Reshaping an antibody against an archaeal FeS cluster biogenesis protein

The starting design is an antibody Fv that sits across the strands and a glycine-rich loop of its target, an archaeal FeS cluster biogenesis domain-containing protein.

Target: MSKLFIDDGAIEFIKKALAKENAPAMRIFISGGGCCKQFEMAPVKKALAGDVTFTQDGLTVHIEKGLADNTEHIGIKYDEQRGLLLEIE

Starting design: VH: QVQLVQSGAEVKKPGSSVKVSCKASGYNITLQLFSWVRQAPGQGLEYLGYIDPLLPEENYNEKFKGRVTITADKSTSTAYMELSSLRSEDTAVYYCARPDDFVLGGPGELVWGQGTMVTVSS VL: DVVMTQSPLSLPVTLGQPASISCRSSQSLVNYYGGNLLNWFQQRPGQSPRRLIYKGSNRASGVPDRFSGSGSGTDFTLKISRVEAEDVGVYYCMQSLGDEDTFGQGTKLEIK

Structure prediction before any mutation:
């Protein structure tokens, strides 16, 4: 089961995006196939079946089961030029 | 930025096999997904398959199922594509590709190798 | 199996004029969240392909704003507002909704 760490800049960024969409949580998942699989985020009202839920500093994040189960650590960091960076171990 | 360097050109006889390597170098912080695409002379791009060691998962274009095997070695950051029972129509440039980095919700830049010419002739 | 069909296959364009390339999918490319998993690639002569557009309409990093993508579901369009000499090459659409990628046949853009 993975451990999630979200830095302060990323928390602030995600909270702003949720407020803009009037949504209670952010979901992190993998989309696409082949060469174009990518990590995505979307504001959601609730978790999907099998999601693993994390709460940090009043922020709720749902992580797709396959992503959470197959990783040891998930890091989300904010970079001023590139936006949200995902680090997976 | 990640760079992908592929093994050199090969000339093969029909019925044999070829194994092309694709080595990633530079900043390589998380994902080792590699995909393979080929392009016959004067033709369009054709997907072969991918390997994703994270999930784990692999997928092959059904046209090549049974002839193509894609593997990856995390310790050397190298992916391999092996195509068996070669035919003249397998003559093509073979490309590997993978994501450069992981940006949530934004554009990921897809990095391509330089290509490996494989010529199958009798 | 998802079939991607491009038109035209050959596109001669006068320098500075607009260009438009159509791509049709045999199946809808919309995912659960409403995203269109359609990519556009450019391949300049002698070079590896490069992604121009992802998710139907989003420009990849470093892609000039004269390139735009539009459409949804099964019908997609790549537009170049003003063709420049460096735009010569072959353009491919590609679906990435399923595990298996599928390319269109390619559209060769030439300056006439």
């Amino acid at each position: 089961m993975s451990k999630l760490f979200i830095d302060d800049g990323a928390i602030e960024f995600i909270k702003k995006a949720l407020a803009k969409e009037n949504a209670p949580a952010m979901r992190i998942f993998i989309s696409g196939g082949g060469c174009c699989k990518q990590f995505e985020m979307a504001p959601v009202k609730k978790a999907l079946a099998g999601d693993v839920t994390f709460t940090q500093d009043g922020l709720t994040v749902h992580i797709e089961k396959g992503l959470a189960d197959n990783t040891e650590h998930i890091g989300i960091k904010y970079d001023e030029q590139r936006g949200l960076l995902l680090e997976i171990e | 930025q990640v760079q992908l360097v592929q093994s050199g050109a090969e000339v093969k006889k029909p019925g044999s096999s070829v194994k092309v390597s694709c080595k990633a170098s530079g900043y390589n912080i998380t994902l080792q997904l590699f995909s393979w695409v080929r392009q016959a002379p004067g033709q369009g791009l054709e997907y072969l398959g991918y390997i994703d060691p994270l999930l784990p998962e692999e997928n092959y274009n059904e046209k090549f199922k049974g002839r193509v095997t894609i593997t990856a070695d995390k310790s050397t950051s190298t992916a391999y594509m092996e195509l068996s029972s070669l035919r003249s129509e397998d003559t093509a440039v073979y490309y590997c590709a993978r994501p450069d980095d992981f940006v949530l919700g934004g554009p990921g830049e897809l990095v391509w190798g330089q290509g490996t010419m494989v010529t199958v002739s009798s | 199996d998802v079939v991607m069909t491009q038109s035209p296959l050959s596109l001669p364009v006068t320098l500075g004029q607009p260009a438009s390339i159509s791509c049709r999918s045999s199946q809808s490319l919309v995912n659960y969240y409403g995203g269109n998993l359609l990519n556009w690639f450019q391949q300049r002569p002698g070079q590896s392909p490069r992604r121009l557009i992802y998710k139907g309409s989003n420009r990849a990093s470093g892609v000039p704003d004269r390139f735009s993508g539009s459409g949804s579901g099964t019908d997609f369009t790549l537009k170049i507002s003003r063709v420049e000499a460096e735009d010569v090459g072959v353009y491919y659409c590609m679906q990435s909704l399923g595990d298996e990628d599928t390319f269109g046949q390619g559209t060769k853009l030439e300056i006439k």

Numbering runs sequentially along each chain. Binder residues carry a VH or VL label, and unlabelled residues belong to the target.

In CDR-H3, VH F102 and VH L104 pair with the backbone of the target's L84–L86 strand and rest against F39. Both chains surround the G33–K37 loop, while CDR-L1 reaches F29 and L48. All structures and outcomes here are computed, and none of these antibodies has been made or assayed. Each candidate modifies the parent, the best design so far.

1. Problem: VH L55 in CDR-H2 touches I30 and hydrogen-bonds through its backbone to N70, while VL D101 in CDR-L3 touches G34 and bonds to the C35 backbone. What does VH L55H with VL D101F do? Solution: The candidate ranks lower. It has no reliable modelled placement, so contacts cannot explain why.

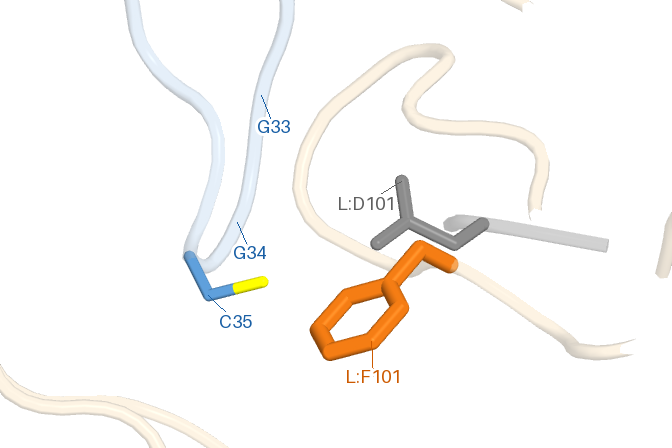
VL D101F near G33, G34 and C35, with the old side chain gray, the new one orange and target residues blue. These views use one predicted model apiece and draw its polar contacts as dashes; the discussion ignores those that don't recur across predictions.

2. Problem: VH S35 in CDR-H1 lies against C35. What if it changes along with those same I30 and G34 contacts, in VH S35Y/L55E and VL D101Q? Solution: The predicted effect is negative. The complex's arrangement is uncertain, so crowding by tyrosine is only a guess.

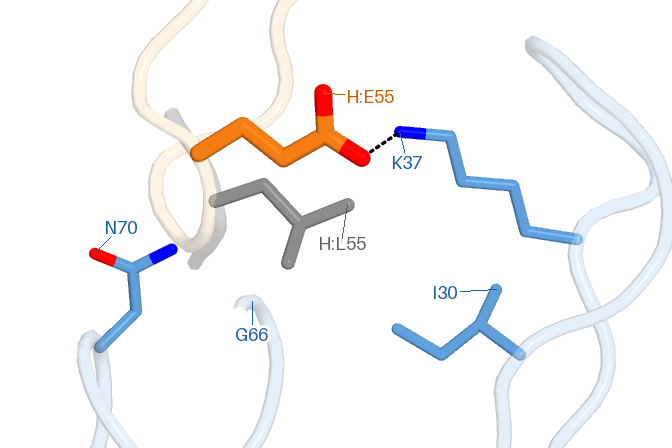
VH L55E with I30, K37, G66 and N70.

3. Problem: VH V103 grazes F39, R82, L84 and L85, and VL Y33 hydrogen-bonds to R27 while touching F29 and A42. How does VH V103L with VL Y33W fare? Solution: It ranks about level, and the parent stays. Leucine settles against R82 and L85, while tryptophan keeps F29 and A42 but loses R27. Gains and losses may cancel.

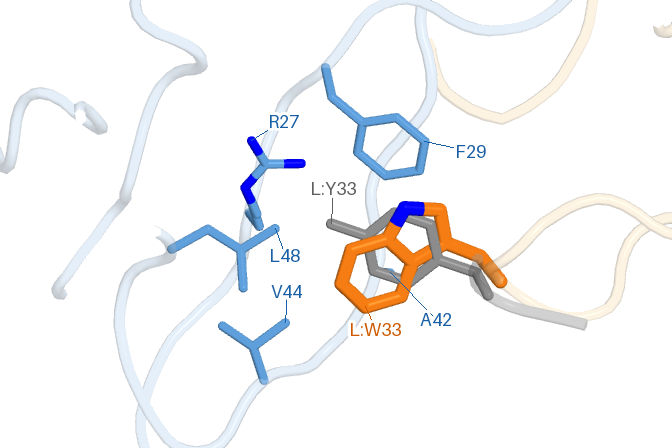
VL Y33W with R27, F29, A42 and L48.

4. Problem: VH L33 meets K37, VL Y32 meets L48, and VL D101 bonds to C35. What follows from VH L33A with VL Y32S/D101P? Solution: Computed binding goes down. Alanine and serine lose touch with the target, and proline only brushes the loop. These side chains probably lack the necessary reach or bonding groups.

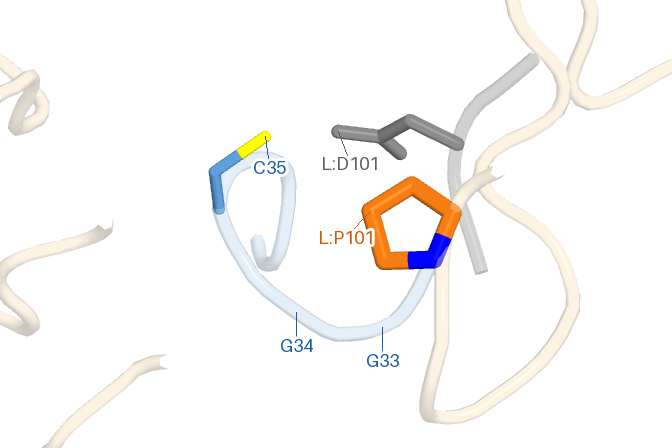
VL D101P beside G33, G34 and C35.

5. Problem: What about longer side chains at the C35 and I30 contacts, through VH S35K/L55M? Solution: This is a poorer predicted binder. No dependable binding geometry emerges. Lysine may be hard to accommodate beside C35, but its effect is not isolated.

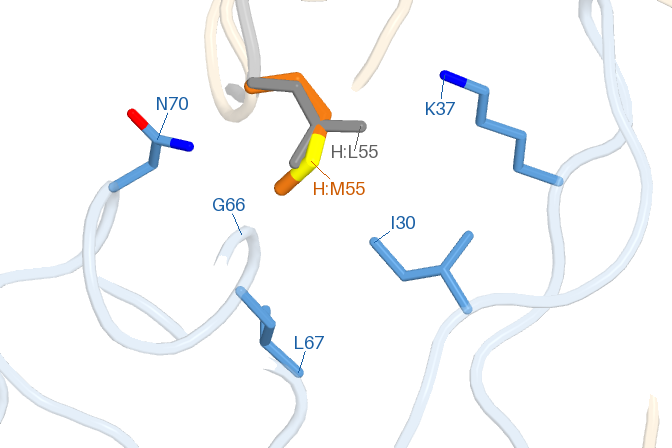
VH L55M with I30, K37 and N70.

6. Problem: VL Y33 engages R27, F29 and A42, and VL G98 skims G32–G34. What does VL Y33F/G98T bring? Solution: Computed binding holds about steady, and neither change is kept. Phenylalanine, lacking the hydroxyl, loses R27 and shifts to L48, while threonine stays peripheral. The R27 bond appears dispensable.

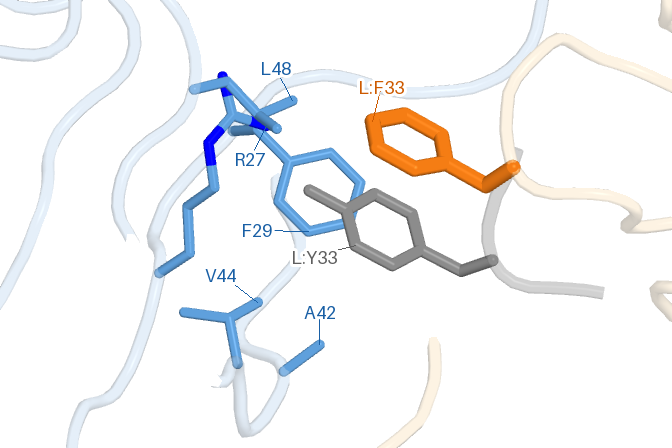
VL Y33F with R27, F29, A42 and L48.

7. Problem: VH L33 touches K37, VH P56 has no lasting contact, and VH F102 lies against F39 and L86. Where does VH L33T/P56N/F102E land? Solution: The predicted effect is roughly neutral, so the parent remains. Threonine hardly reaches K37, and glutamate gives up the ring's packing but retains the L86 backbone bond. That bond may matter more than the ring.

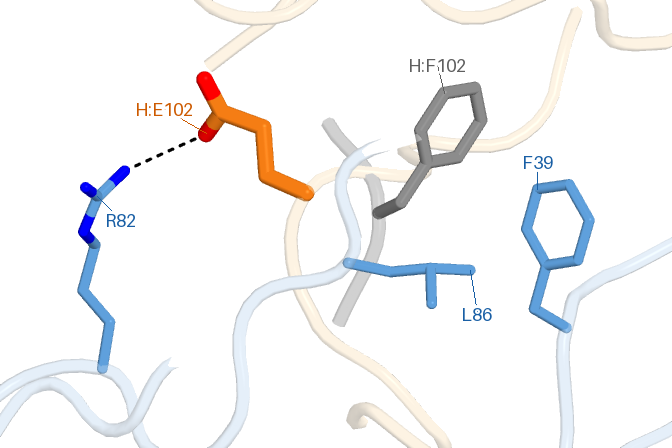
VH F102E with F39, R82 and L86.

8. Problem: VH G108 makes no regular contact. What happens when it changes alongside the ring facing F39 and L86, in VH F102E/G108Q? Solution: The candidate ranks higher and becomes the parent. VH E102 keeps the backbone bond and forms a salt bridge to R82, as VH D101 loses its own. VH Q108 reaches Q38. Extending the CDR-H3 footprint may help, though neither change is tested alone.

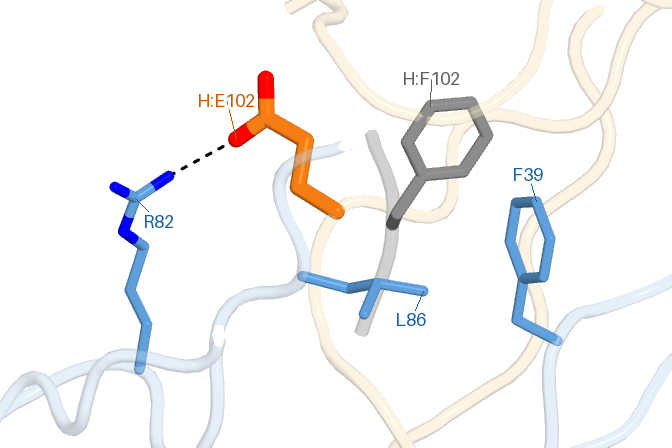
VH F102E beside F39, R82 and L86.

9. Problem: VH P53 has no stable contact, VH P99 brushes C35 and K37, and VH V103 now leans on R82. What does VH P53L/P99G/V103R do? Solution: The modelled interaction gets stronger, and all three changes carry forward. Of the new residues only arginine contacts the target, still at R82. Nearby, VH D52 regains a salt bridge to K37 and VH L54 meets F39. Removing prolines may let the loops settle differently.

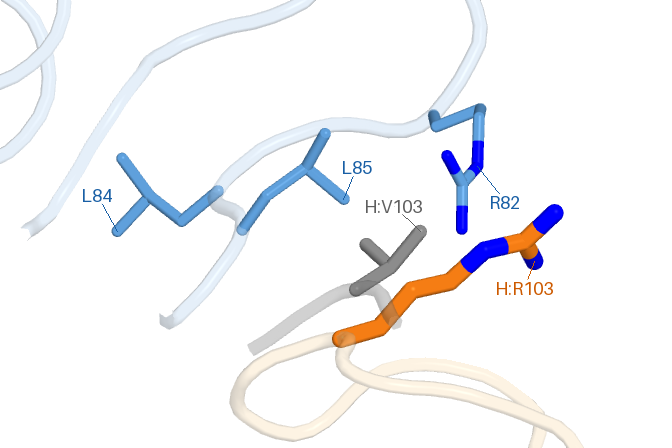
VH V103R with R82, L84 and L85.

10. Problem: VH L54 touches F39 and I88, and VH L55 engages I30 and N70. How does VH L54Y/L55S compare? Solution: It ranks lower. Tyrosine retains only I88, and serine merely grazes N70. Reduced hydrophobic contact with F39 and I30 is a likely cost.

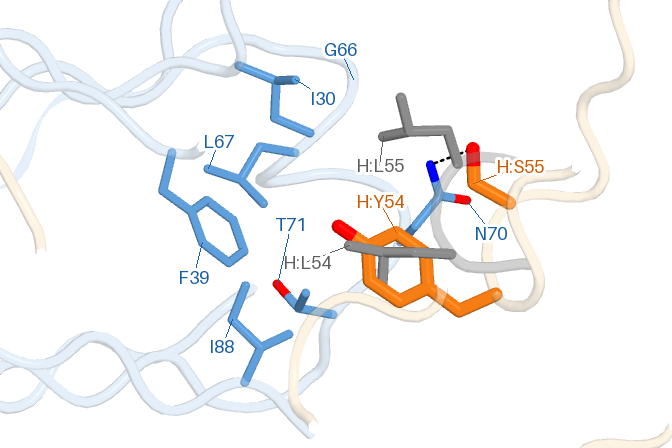
VH L54Y/L55S with I30, F39, N70 and I88.

11. Problem: VH D52 pairs with K37, VH L55 touches I30, and VL D99 skims G33 and G34. What comes of VH D52E/L55H with VL D99S? Solution: The modelled interaction gets weaker. The salt bridge survives, serine bonds backbone to backbone with G34, and histidine hydrogen-bonds to the G66 and L67 backbones. These polar contacts may not repay the loss of I30.

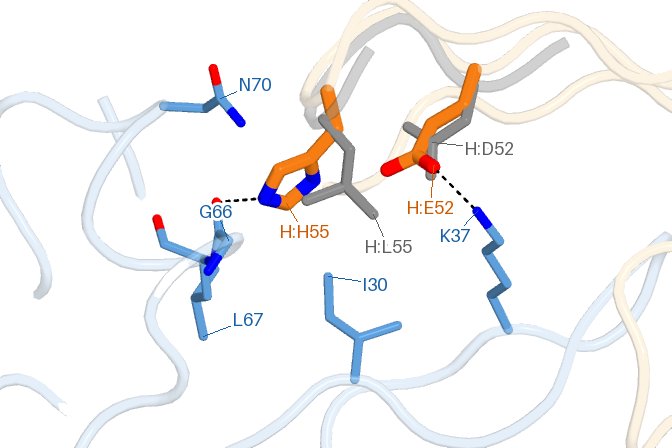
VH D52E/L55H with I30, K37, G66 and L67.

12. Problem: VH L31 rests on F39, and VH G105 shares a backbone hydrogen bond with it. What is the effect of VH L31K/G105D? Solution: Computed binding goes up, making this the parent. Lysine has no lasting contact, but aspartate fits against F13, G83 and L84 and bonds to the L84 backbone. VH E102 also gains F39 and L86, and VH G106 bonds to Q38. A closer CDR-H3 fit plausibly explains the pair's gain.

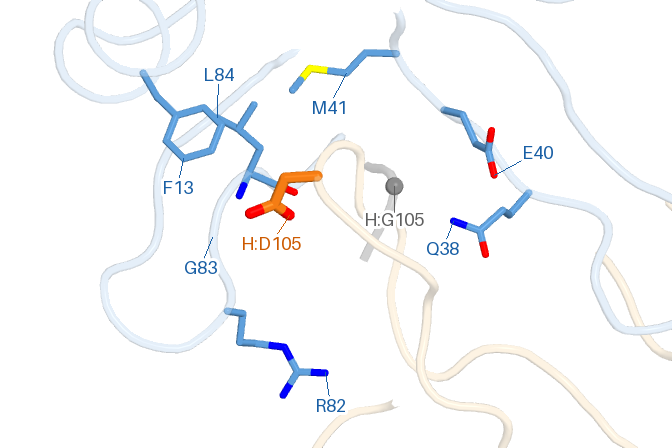
VH G105D with F13, G83 and L84.

13. Problem: VH D101 again forms a salt bridge with R82, while VL L37 grazes S31 and G32. What about VH D101N with VL L37Q? Solution: The result is a poorer predicted binder. Asparagine only brushes F39, glutamine stays marginal, and VH E102 loses its packing. Removing the charge opposite R82 probably contributes.

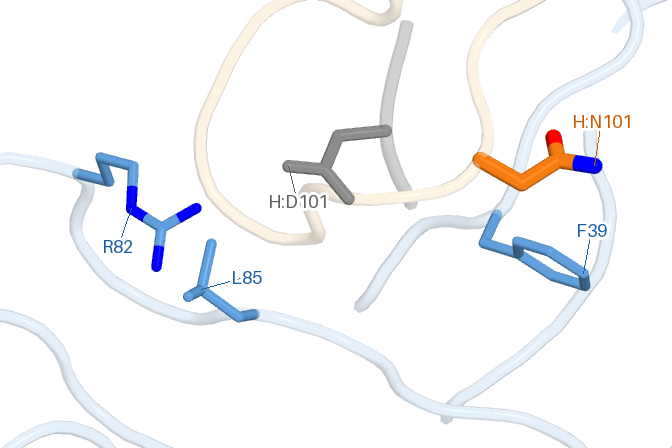
VH D101N with F39, R82 and L85.

14. Problem: VH L104 nestles among I28, F39, E40, M41, I76, L84 and L86. VH E102 touches F39 and L86, and VL L37 skims S31 and G32. How does VH E102L/L104Y with VL L37V fare? Solution: It ranks far lower. Tyrosine touches F13, M41 and L84 but loses the rest of the pocket. VH L102 meets Q38 and L86, valine stays peripheral, and backbone bonds to Q38 disappear. The bulky, polar-tipped ring probably fits the pocket badly.

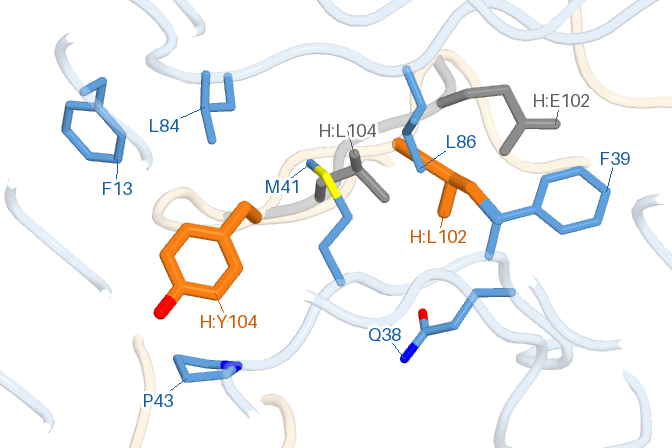
VH E102L/L104Y with F13, F39, M41, L84 and L86.

15. Problem: What if the same F39 and L86 contact and pocket leucine instead become VH E102Y/L104I? Solution: The predicted effect is negative. Tyrosine adds I88, but isoleucine misses I28 and I76. VH D105 loses G83 and L84 and sits near the like-charged E40. Branching closer to the backbone may keep isoleucine from reaching as deeply.

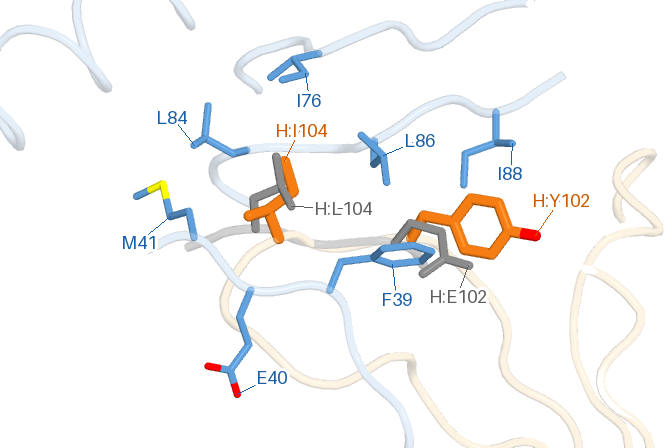
VH E102Y/L104I with F39, I76, L86 and I88.

16. Problem: VH E102 lies against F39 and L86, and VH D105 against F13, G83 and L84. What does VH E102S/D105G do? Solution: Computed binding goes down. Only backbone bonds remain at these positions, serine's to L86 and glycine's to F39, and VH Q108 loses its hydrogen bonds. The larger side chains likely help seat the whole loop.

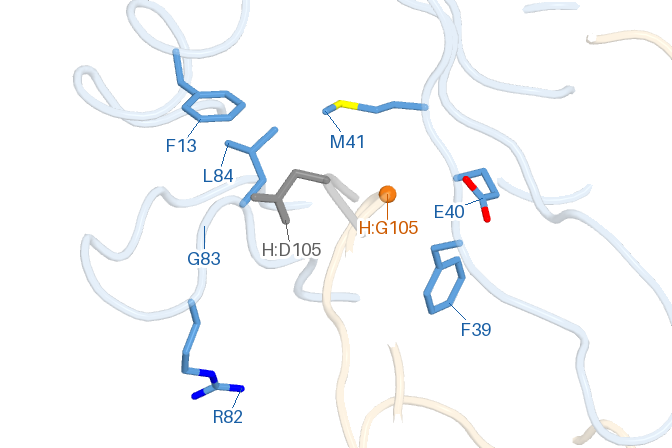
VH D105G with F13, F39, G83 and L84.

17. Problem: VH L55 touches I30, while VL S96 touches C36 and bonds to the G33 backbone. Where does VH L55E with VL S96Y land? Solution: It ranks lower. Tyrosine preserves serine's contacts. Glutamate trades I30 for a K37 salt bridge and a backbone bond to N70, and hydrogen bonds to C35, K37 and Q38 vanish elsewhere. Since VH D52 and VH E57 already pair with K37, another acid may add little.

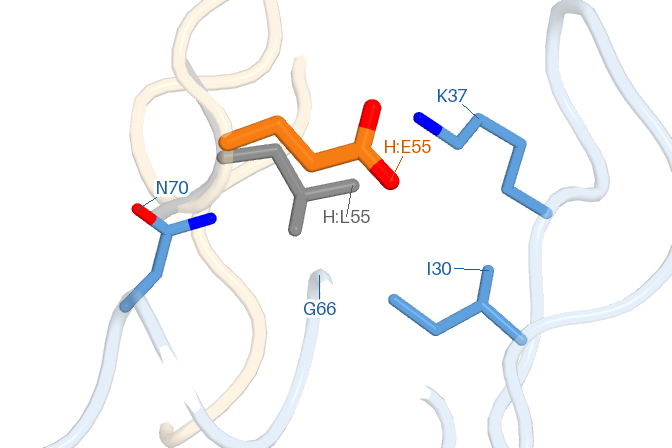
VH L55E beside I30, K37 and N70.

The best design is candidate 12, which carries VH L31K/P53L/P99G/F102E/V103R/G105D/G108Q and an unchanged VL. It ranks far higher than the start, with moderate confidence in its predicted interface.

Final design: VH: QVQLVQSGAEVKKPGSSVKVSCKASGYNITKQLFSWVRQAPGQGLEYLGYIDLLLPEENYNEKFKGRVTITADKSTSTAYMELSSLRSEDTAVYYCARGDDERLDGPQELVWGQGTMVTVSS VL: DVVMTQSPLSLPVTLGQPASISCRSSQSLVNYYGGNLLNWFQQRPGQSPRRLIYKGSNRASGVPDRFSGSGSGTDFTLKISRVEAEDVGVYYCMQSLGDEDTFGQGTKLEIK

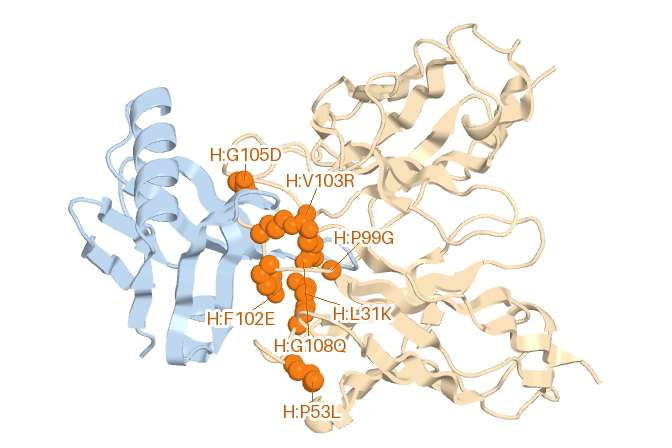
The final complex, with the target pale blue, the binder pale orange and side chains that differ from the start as orange spheres.

The predictions favor a CDR-H3 that pairs with the L84–L86 backbone and places leucine at VH 104 in the hydrophobic pocket. Around it, they favor aspartate at VH 101 facing R82, glutamate at VH 102, aspartate at VH 105 beside L84, and glutamine at VH 108 beside Q38. In CDR-H2, they favor leucines at VH 54 and VH 55 against F39, I88 and I30, with acids at VH 52 and VH 57 for K37. Small VH S35 and hydrogen-bonding VL D101 appear to suit the loop at C35, while VL 33 tolerates other aromatic rings.

The predictions argue against tyrosine or isoleucine at VH 104, polar replacements at VH 55, bulk at VH 35, and removing the aspartates at VH 101, VH 105 or VL 101. Because the changes come in groups, each of these preferences remains an inference.